Shaping a minibinder against archaeal RNA polymerase subunit H

A tyrosine on a β-strand, flanked by an isoleucine and a second tyrosine, marks the site considered here on the archaeal DNA-directed RNA polymerase subunit H. The binder is a minibinder of 67 residues. All structures and shifts in binding described here come from computation, not from measurement.

Target sequence: MVSGVALTKAESFSHEFVPRHEILPKKEKEALLATLNVSLQLIPRIHKTDPAIATLGAEIGDIIKITRHDAKADTIEYTYYRAVVK

Starting design: GKSVEIEIKYVEYEDGETFLQVIIRLILGEGSERPNLFVFPKPKSEKLRKEYEKIIDRLAKEILENN

The predicted pose of the binder on its target:
Amino acid sequence: MVSGVALTKAESFSHEFVPRHEILPKKEKEALLATLNVSLQLIPRIHKTDPAIATLGAEIGDIIKITRHDAKADTIEYTYYRAVVK
Amino acid sequence: GKSVEIEIKYVEYEDGETFLQVIIRLILGEGSERPNLFVFPKPKSEKLRKEYEKIIDRLAKEILENN
């Protein structure tokens, strides 16, 4: 999954400005929903065809973990979550 | 109508690592709400914590304005 697929080698330094998107494993998805005490449909959404996740092989109902650097304080990194929809 | 509630707390995971958990809840009325979870590394200084708070405030405003 992280086996060195460099989309373009010349673009590697820009990785710090592009949010990282990952599919949550089922166990972590269920823990997230329990923490928030909500059903999946209440989680903010992302379309399956969104360019940011199109290559991940996500299925409808997956949750995407998104890790980003803040645009104004680029040393600050945080994560948030989106549910995959059609 | 609608409002935003922000819950901020430190949480320690089983590996001993501490994070700042932020839940921003869009309150829609009649028991309806939409949560947004954000997780930050533990801030190592008061200055960094204040920078986190600026980000959290901006996120809350975006959630309120875009819904």

That tyrosine is the target's Tyr78. The binder lays its third strand alongside it, with a backbone hydrogen bond from binder Val39 to target Thr79, while the binder's helix covers target Ile76 and reaches Asp70. Nearby, binder Ile23, Pro35 and Leu37 gather around Leu36 on a target helix. Each trial is compared with the working design, the best found so far.

Trial 1 combines V39P in the third strand with R58Y in the helix. When binding to the target is assessed, the variant is predicted to bind far less strongly than the starting design. Proline lacks the amide hydrogen used in strand pairing, so it may break the bond to target Thr79, and tyrosine cannot keep the arginine's salt bridge to target Asp70. The variant cannot be placed reliably on the target, and either change could be responsible.

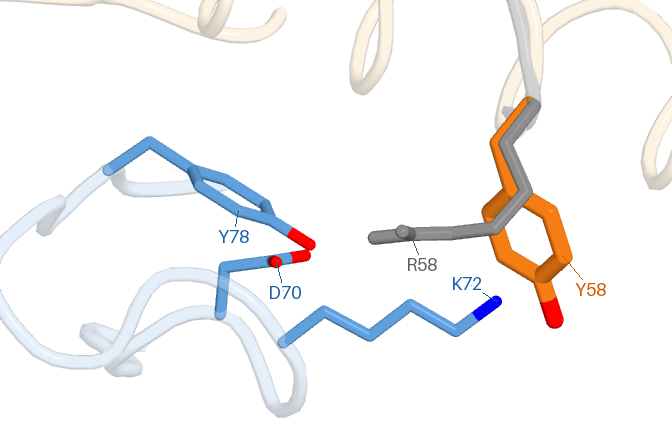
R58Y is shown on the earlier design's pose near target Asp70, Lys72 and Tyr78, with the old side chain gray, the new one orange and target residues blue. In every panel, a dashed line is a polar contact in that particular model; the text counts only contacts that most of the models share.

If we introduce R34I and P35V into the third strand in trial 2, we see tighter predicted binding. Binder Arg34 only grazes target Leu42, whereas Ile34 rests against target Pro44. Val35 keeps the proline's contact with target Val38, trades target Leu36 for Leu42, and forms a backbone hydrogen bond with that leucine. The added pairing and nonpolar contact probably secure this end of the strand. Both changes enter the working design.

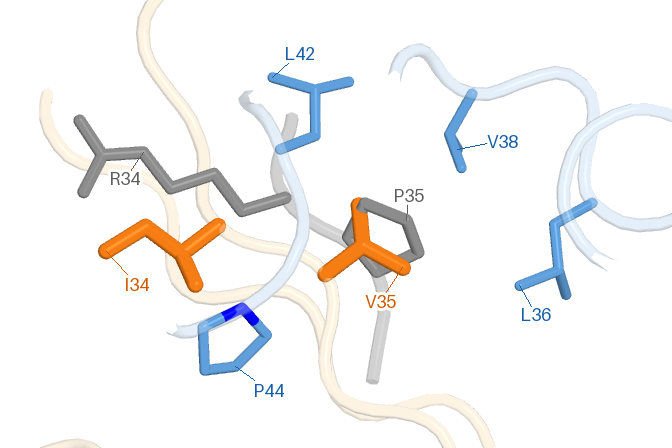
R34I and P35V are shown with target Leu36, Val38, Leu42 and Pro44.

In trial 3, the modelled interface after the helix change I55V is plausibly more stable. Isoleucine touches target Asp70, Ile76 and Tyr78, while valine, one carbon smaller, keeps Asp70 and Ile76 but no longer reaches the tyrosine. The contacts do not explain the gain. Val55 is carried forward.

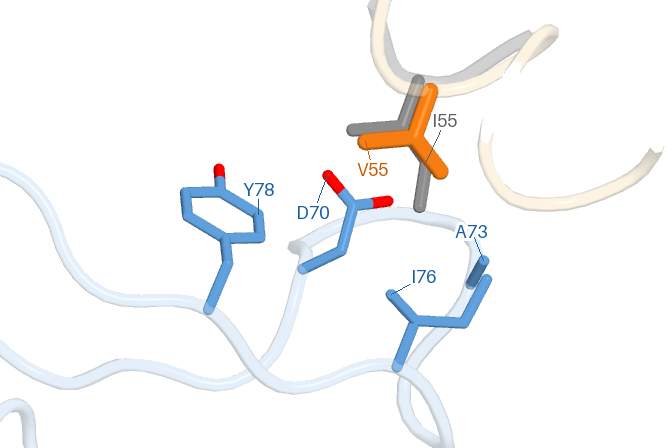
I55V is shown with target Asp70, Ala73, Ile76 and Tyr78.

Trial 4 assesses V35K, and the variant is predicted to bind much less strongly than the working design. The valine's contacts with target Val38 and Leu42 disappear, along with its backbone hydrogen bond, and the lysine merely brushes target Pro44. A long, charged side chain seems poorly suited to this nonpolar patch, and valine stays.

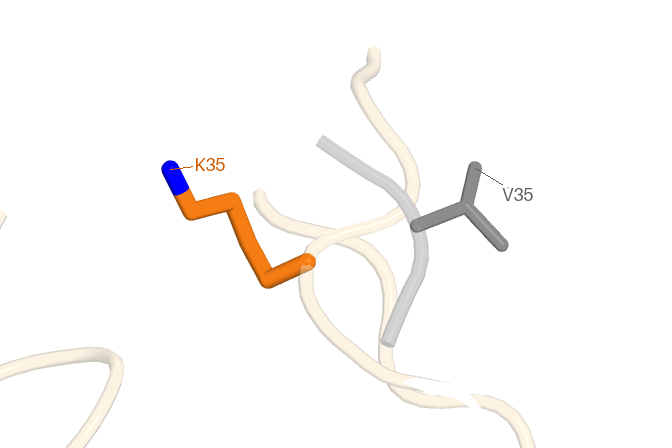
V35K is shown with the old binder laid onto the new pose, where no target residue is close enough to be drawn.

If we make F40Y in trial 5, predicted binding becomes far looser. Binder Phe40, in the third strand, lies against target Ile76 and Tyr78. Tyrosine adds only a hydroxyl, yet no dependable bound arrangement emerges. There may be no room for that group, or no partner to repay the cost of removing it from water.

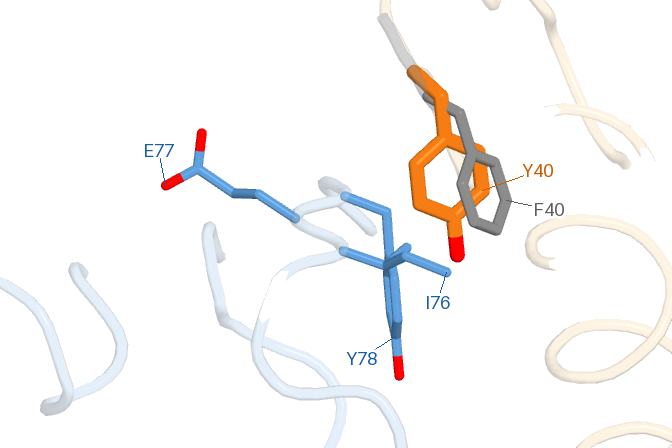
F40Y is shown on the earlier design's pose with target Ile76, Glu77 and Tyr78.

Trial 6 pairs L48I with Y52W in the helix, and the modelled interface is plausibly much less stable. Both original residues touch target Ile76. The tryptophan still does, but binder Ile48 meets target Asp74 instead. Disturbed packing around the target's isoleucine is a possible cause, although the effects of the two changes cannot be separated. Neither is kept.

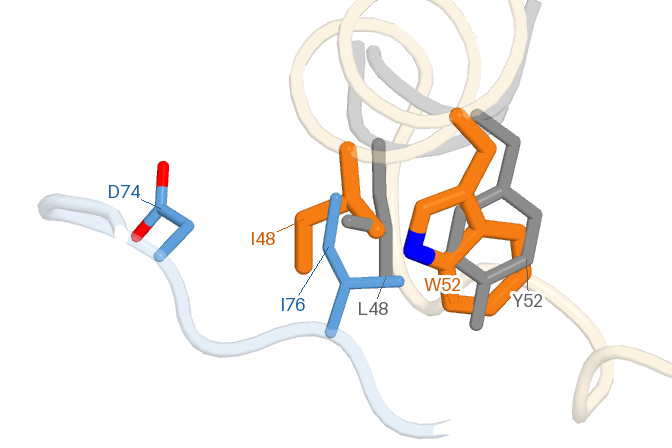
L48I and Y52W are shown with target Asp74 and Ile76.

Binding is assessed for F40H in trial 7, and it is predicted to be far weaker than in the working design. The phenylalanine's fit against target Ile76 and Tyr78 gives way to an uncertain placement of the binder. Histidine is smaller and more polar, which suggests that a flat ring alone is not enough here.

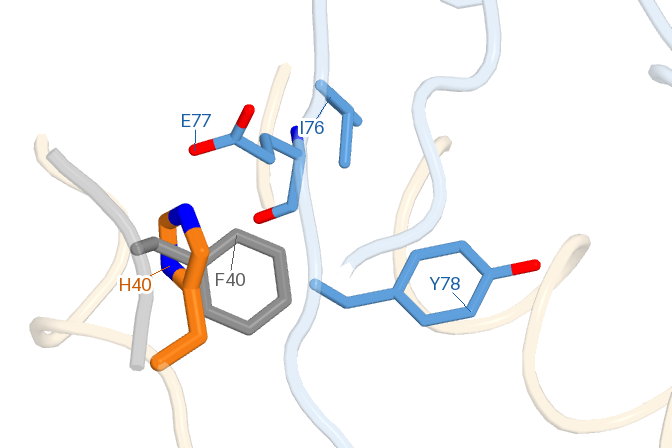
F40H is shown beside target Ile76, Glu77 and Tyr78.

If we restore the original proline with V35P in trial 8, we see much looser computed binding. Proline still touches target Val38 but loses both the packing and the backbone hydrogen bond with target Leu42. Because binder Ile34 remains, this trial isolates a contribution from Val35, probably its ability to pair as a regular strand residue while covering a nonpolar surface.

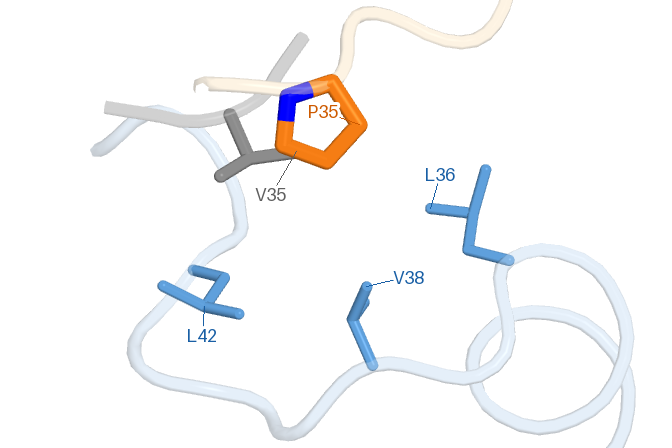
V35P is shown with target Leu36, Val38 and Leu42.

After F40R in trial 9, the interface is predicted to be far less stable. A flexible, charged side chain replaces the ring that covers target Ile76 and Tyr78, and no trustworthy model of the complex results. Although target Glu77 is close by, the position appears to need nonpolar packing more than a complementary charge.

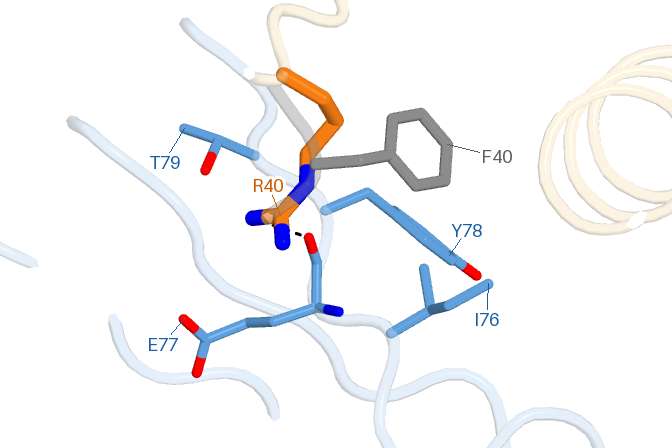
F40R is shown with target Ile76, Glu77, Tyr78 and Thr79.

Trial 10 assesses F38M together with F40W, and the variant is expected to bind far less strongly. In the working design, these phenylalanines share target Tyr78, with binder Phe38 also reaching target Tyr80 and binder Phe40 reaching target Ile76. Methionine removes one ring and tryptophan enlarges the other. Either could spoil the fit, and the variant's position is too uncertain to say which.

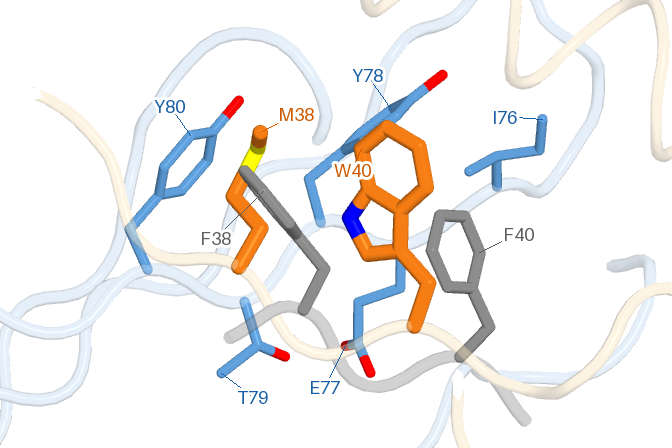
F38M and F40W are shown along the target strand from Ile76 to Tyr80.

If we put L59T into the helix in trial 11, predicted binding loosens greatly. Binder Leu59 leans on target Tyr78, whereas the threonine variant finds no convincing seat on the target. Threonine is shorter, more polar and less favorable in a helix, so it may weaken both the contact and the structure supporting it.

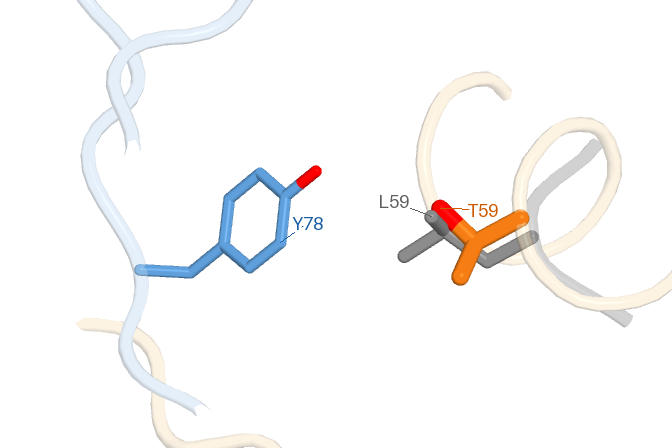
L59T is shown beside target Tyr78.

In trial 12, the modelled interface after F38W is plausibly much less stable. Tryptophan meets target Tyr78 and Tyr80 just as phenylalanine does, so the contacts alone do not account for the loss. The larger ring may fit the same partners less comfortably. The binder keeps Phe38.

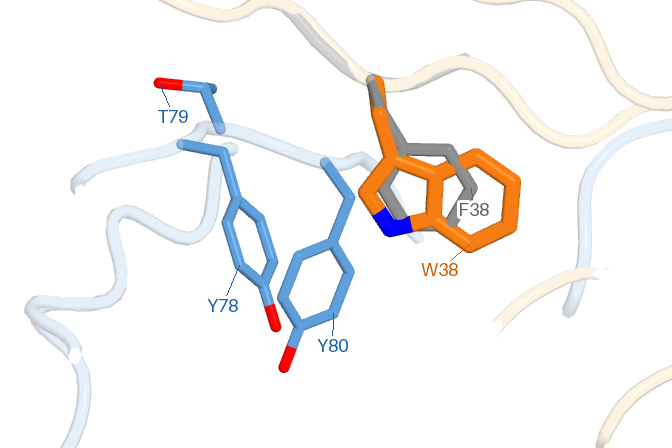
F38W is shown with target Tyr78, Thr79 and Tyr80.

Trial 13 assesses Q21E in the second strand, and the variant is predicted to bind more strongly than the working design. The glutamine only skims target Thr35, and the glutamate has no persistent partner on the target. Elsewhere, binder Leu37 loses touch with target Leu32. None of this explains the improvement, though the new negative charge might act at a distance or within the binder. Glu21 joins the working design.

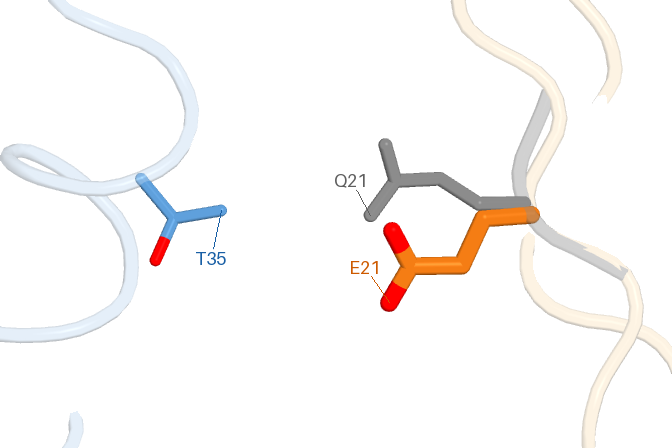
Q21E is shown near target Thr35.

If we introduce L37F into the third strand in trial 14, predicted binding holds about steady. Leucine touches target Leu36 and Tyr81, and phenylalanine keeps both while also reaching target Leu32. Meanwhile, binder Asn36 loses its contact with target Pro44. The gain and the loss may offset each other, and leucine stays.

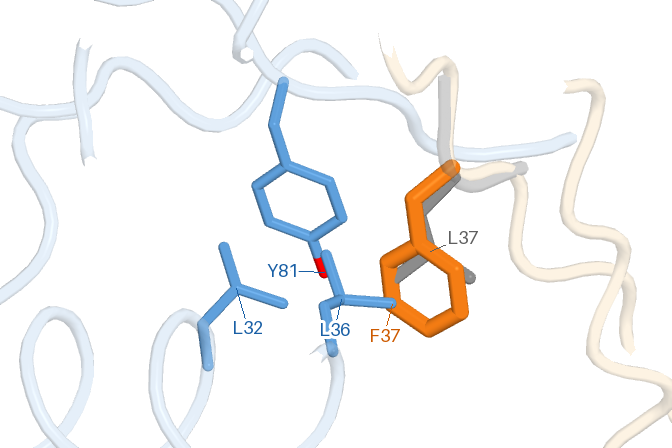
L37F is shown with target Leu32, Leu36 and Tyr81.

After F40I and Y52W in trial 15, the interface is predicted to be far less stable. Binder Phe40 and Tyr52 approach target Ile76 from the strand and the helix, but their replacements leave the complex without a reliable geometry. Losing the ring at position 40 may be costly. However, Y52W also appears in the weakened variant of trial 6, so neither change can be singled out.

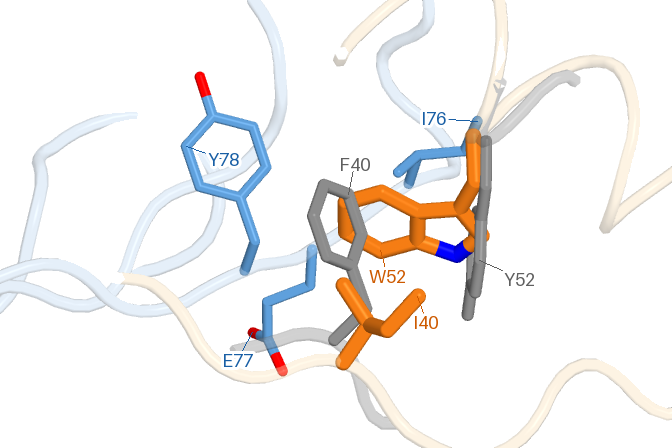
F40I and Y52W are shown on the earlier design's pose with target Ile76, Glu77 and Tyr78.

Trial 16 assesses V35P in the working design that now carries Glu21, and the variant is predicted to bind much less strongly. Valine here touches target Val38 and hydrogen bonds to the backbone of target Leu42. Proline touches target Leu36 and Val38 but lacks that bond. Binder Asn36 also leaves target Pro44, and binder Arg58 comes close to the like charge of target Lys72, suggesting that the disturbance spreads across the interface.

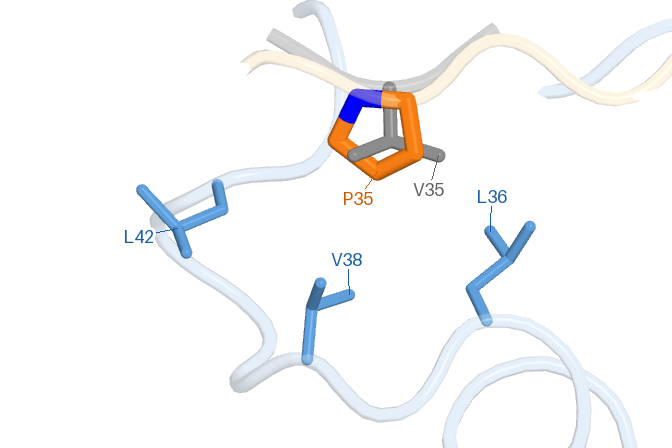
V35P is shown beside target Leu36, Val38 and Leu42.

If we combine E33Y with V35P in trial 17, we see far looser predicted binding. Binder Glu33 rests on target Leu42, whereas tyrosine makes only glancing contact with target Val38 and Leu42. Proline touches both of those residues, but the backbone hydrogen bond is gone, as is the contact of binder Asn36 with target Pro44. The proline could account for the loss by itself, so the tyrosine's own effect is unknown.

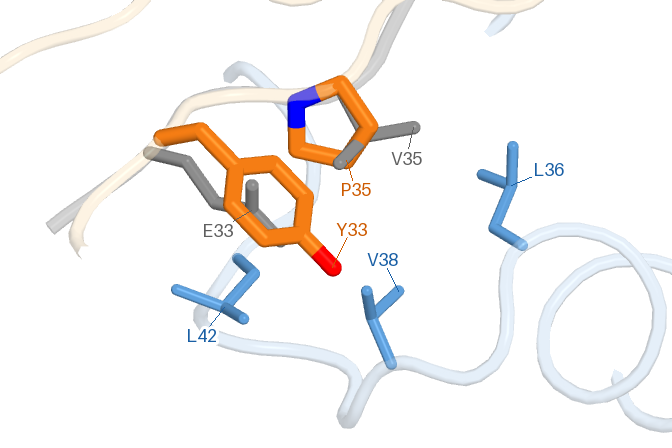
E33Y and V35P are shown with target Leu36, Val38 and Leu42.

The best design overall is the one from trial 13, carrying Q21E, R34I, P35V and I55V. It is predicted to bind far better than the starting design, and its interface is modelled with confidence.

Final design: GKSVEIEIKYVEYEDGETFLEVIIRLILGEGSEIVNLFVFPKPKSEKLRKEYEKVIDRLAKEILENN

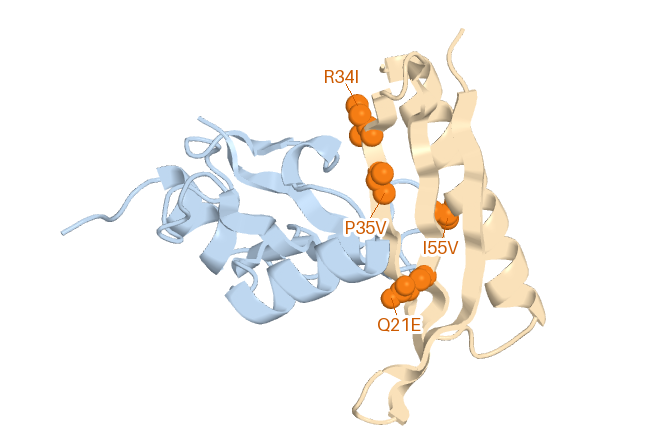
The final complex is shown with the target pale blue, the binder pale orange and the side chains that differ from the start as orange spheres.

For this target, the predictions favor a binder strand held by backbone hydrogen bonds from Val35 to target Leu42 and from Val39 to target Thr79. Along that strand they favor nonpolar side chains: Ile34 against target Pro44, Val35 against target Val38, and either leucine or phenylalanine at position 37 against target Leu36 and Tyr81. Phenylalanine is preferred at binder positions 38 and 40, covering the target's row of Ile76, Tyr78 and Tyr80. From the binder's helix, Leu48, Tyr52 and the compact Val55 surround target Ile76, Leu59 meets target Tyr78, and Arg58 pairs with target Asp70. Glutamate is favored at binder position 21, for no reason evident in the contacts.

The predictions argue against proline or lysine at binder position 35, tryptophan at 38, tyrosine, histidine or arginine at 40, and threonine at 59. Proline at 39, tryptophan at 52 and the other changes seen only in unfavorable pairs deserve caution, although their individual costs remain unresolved.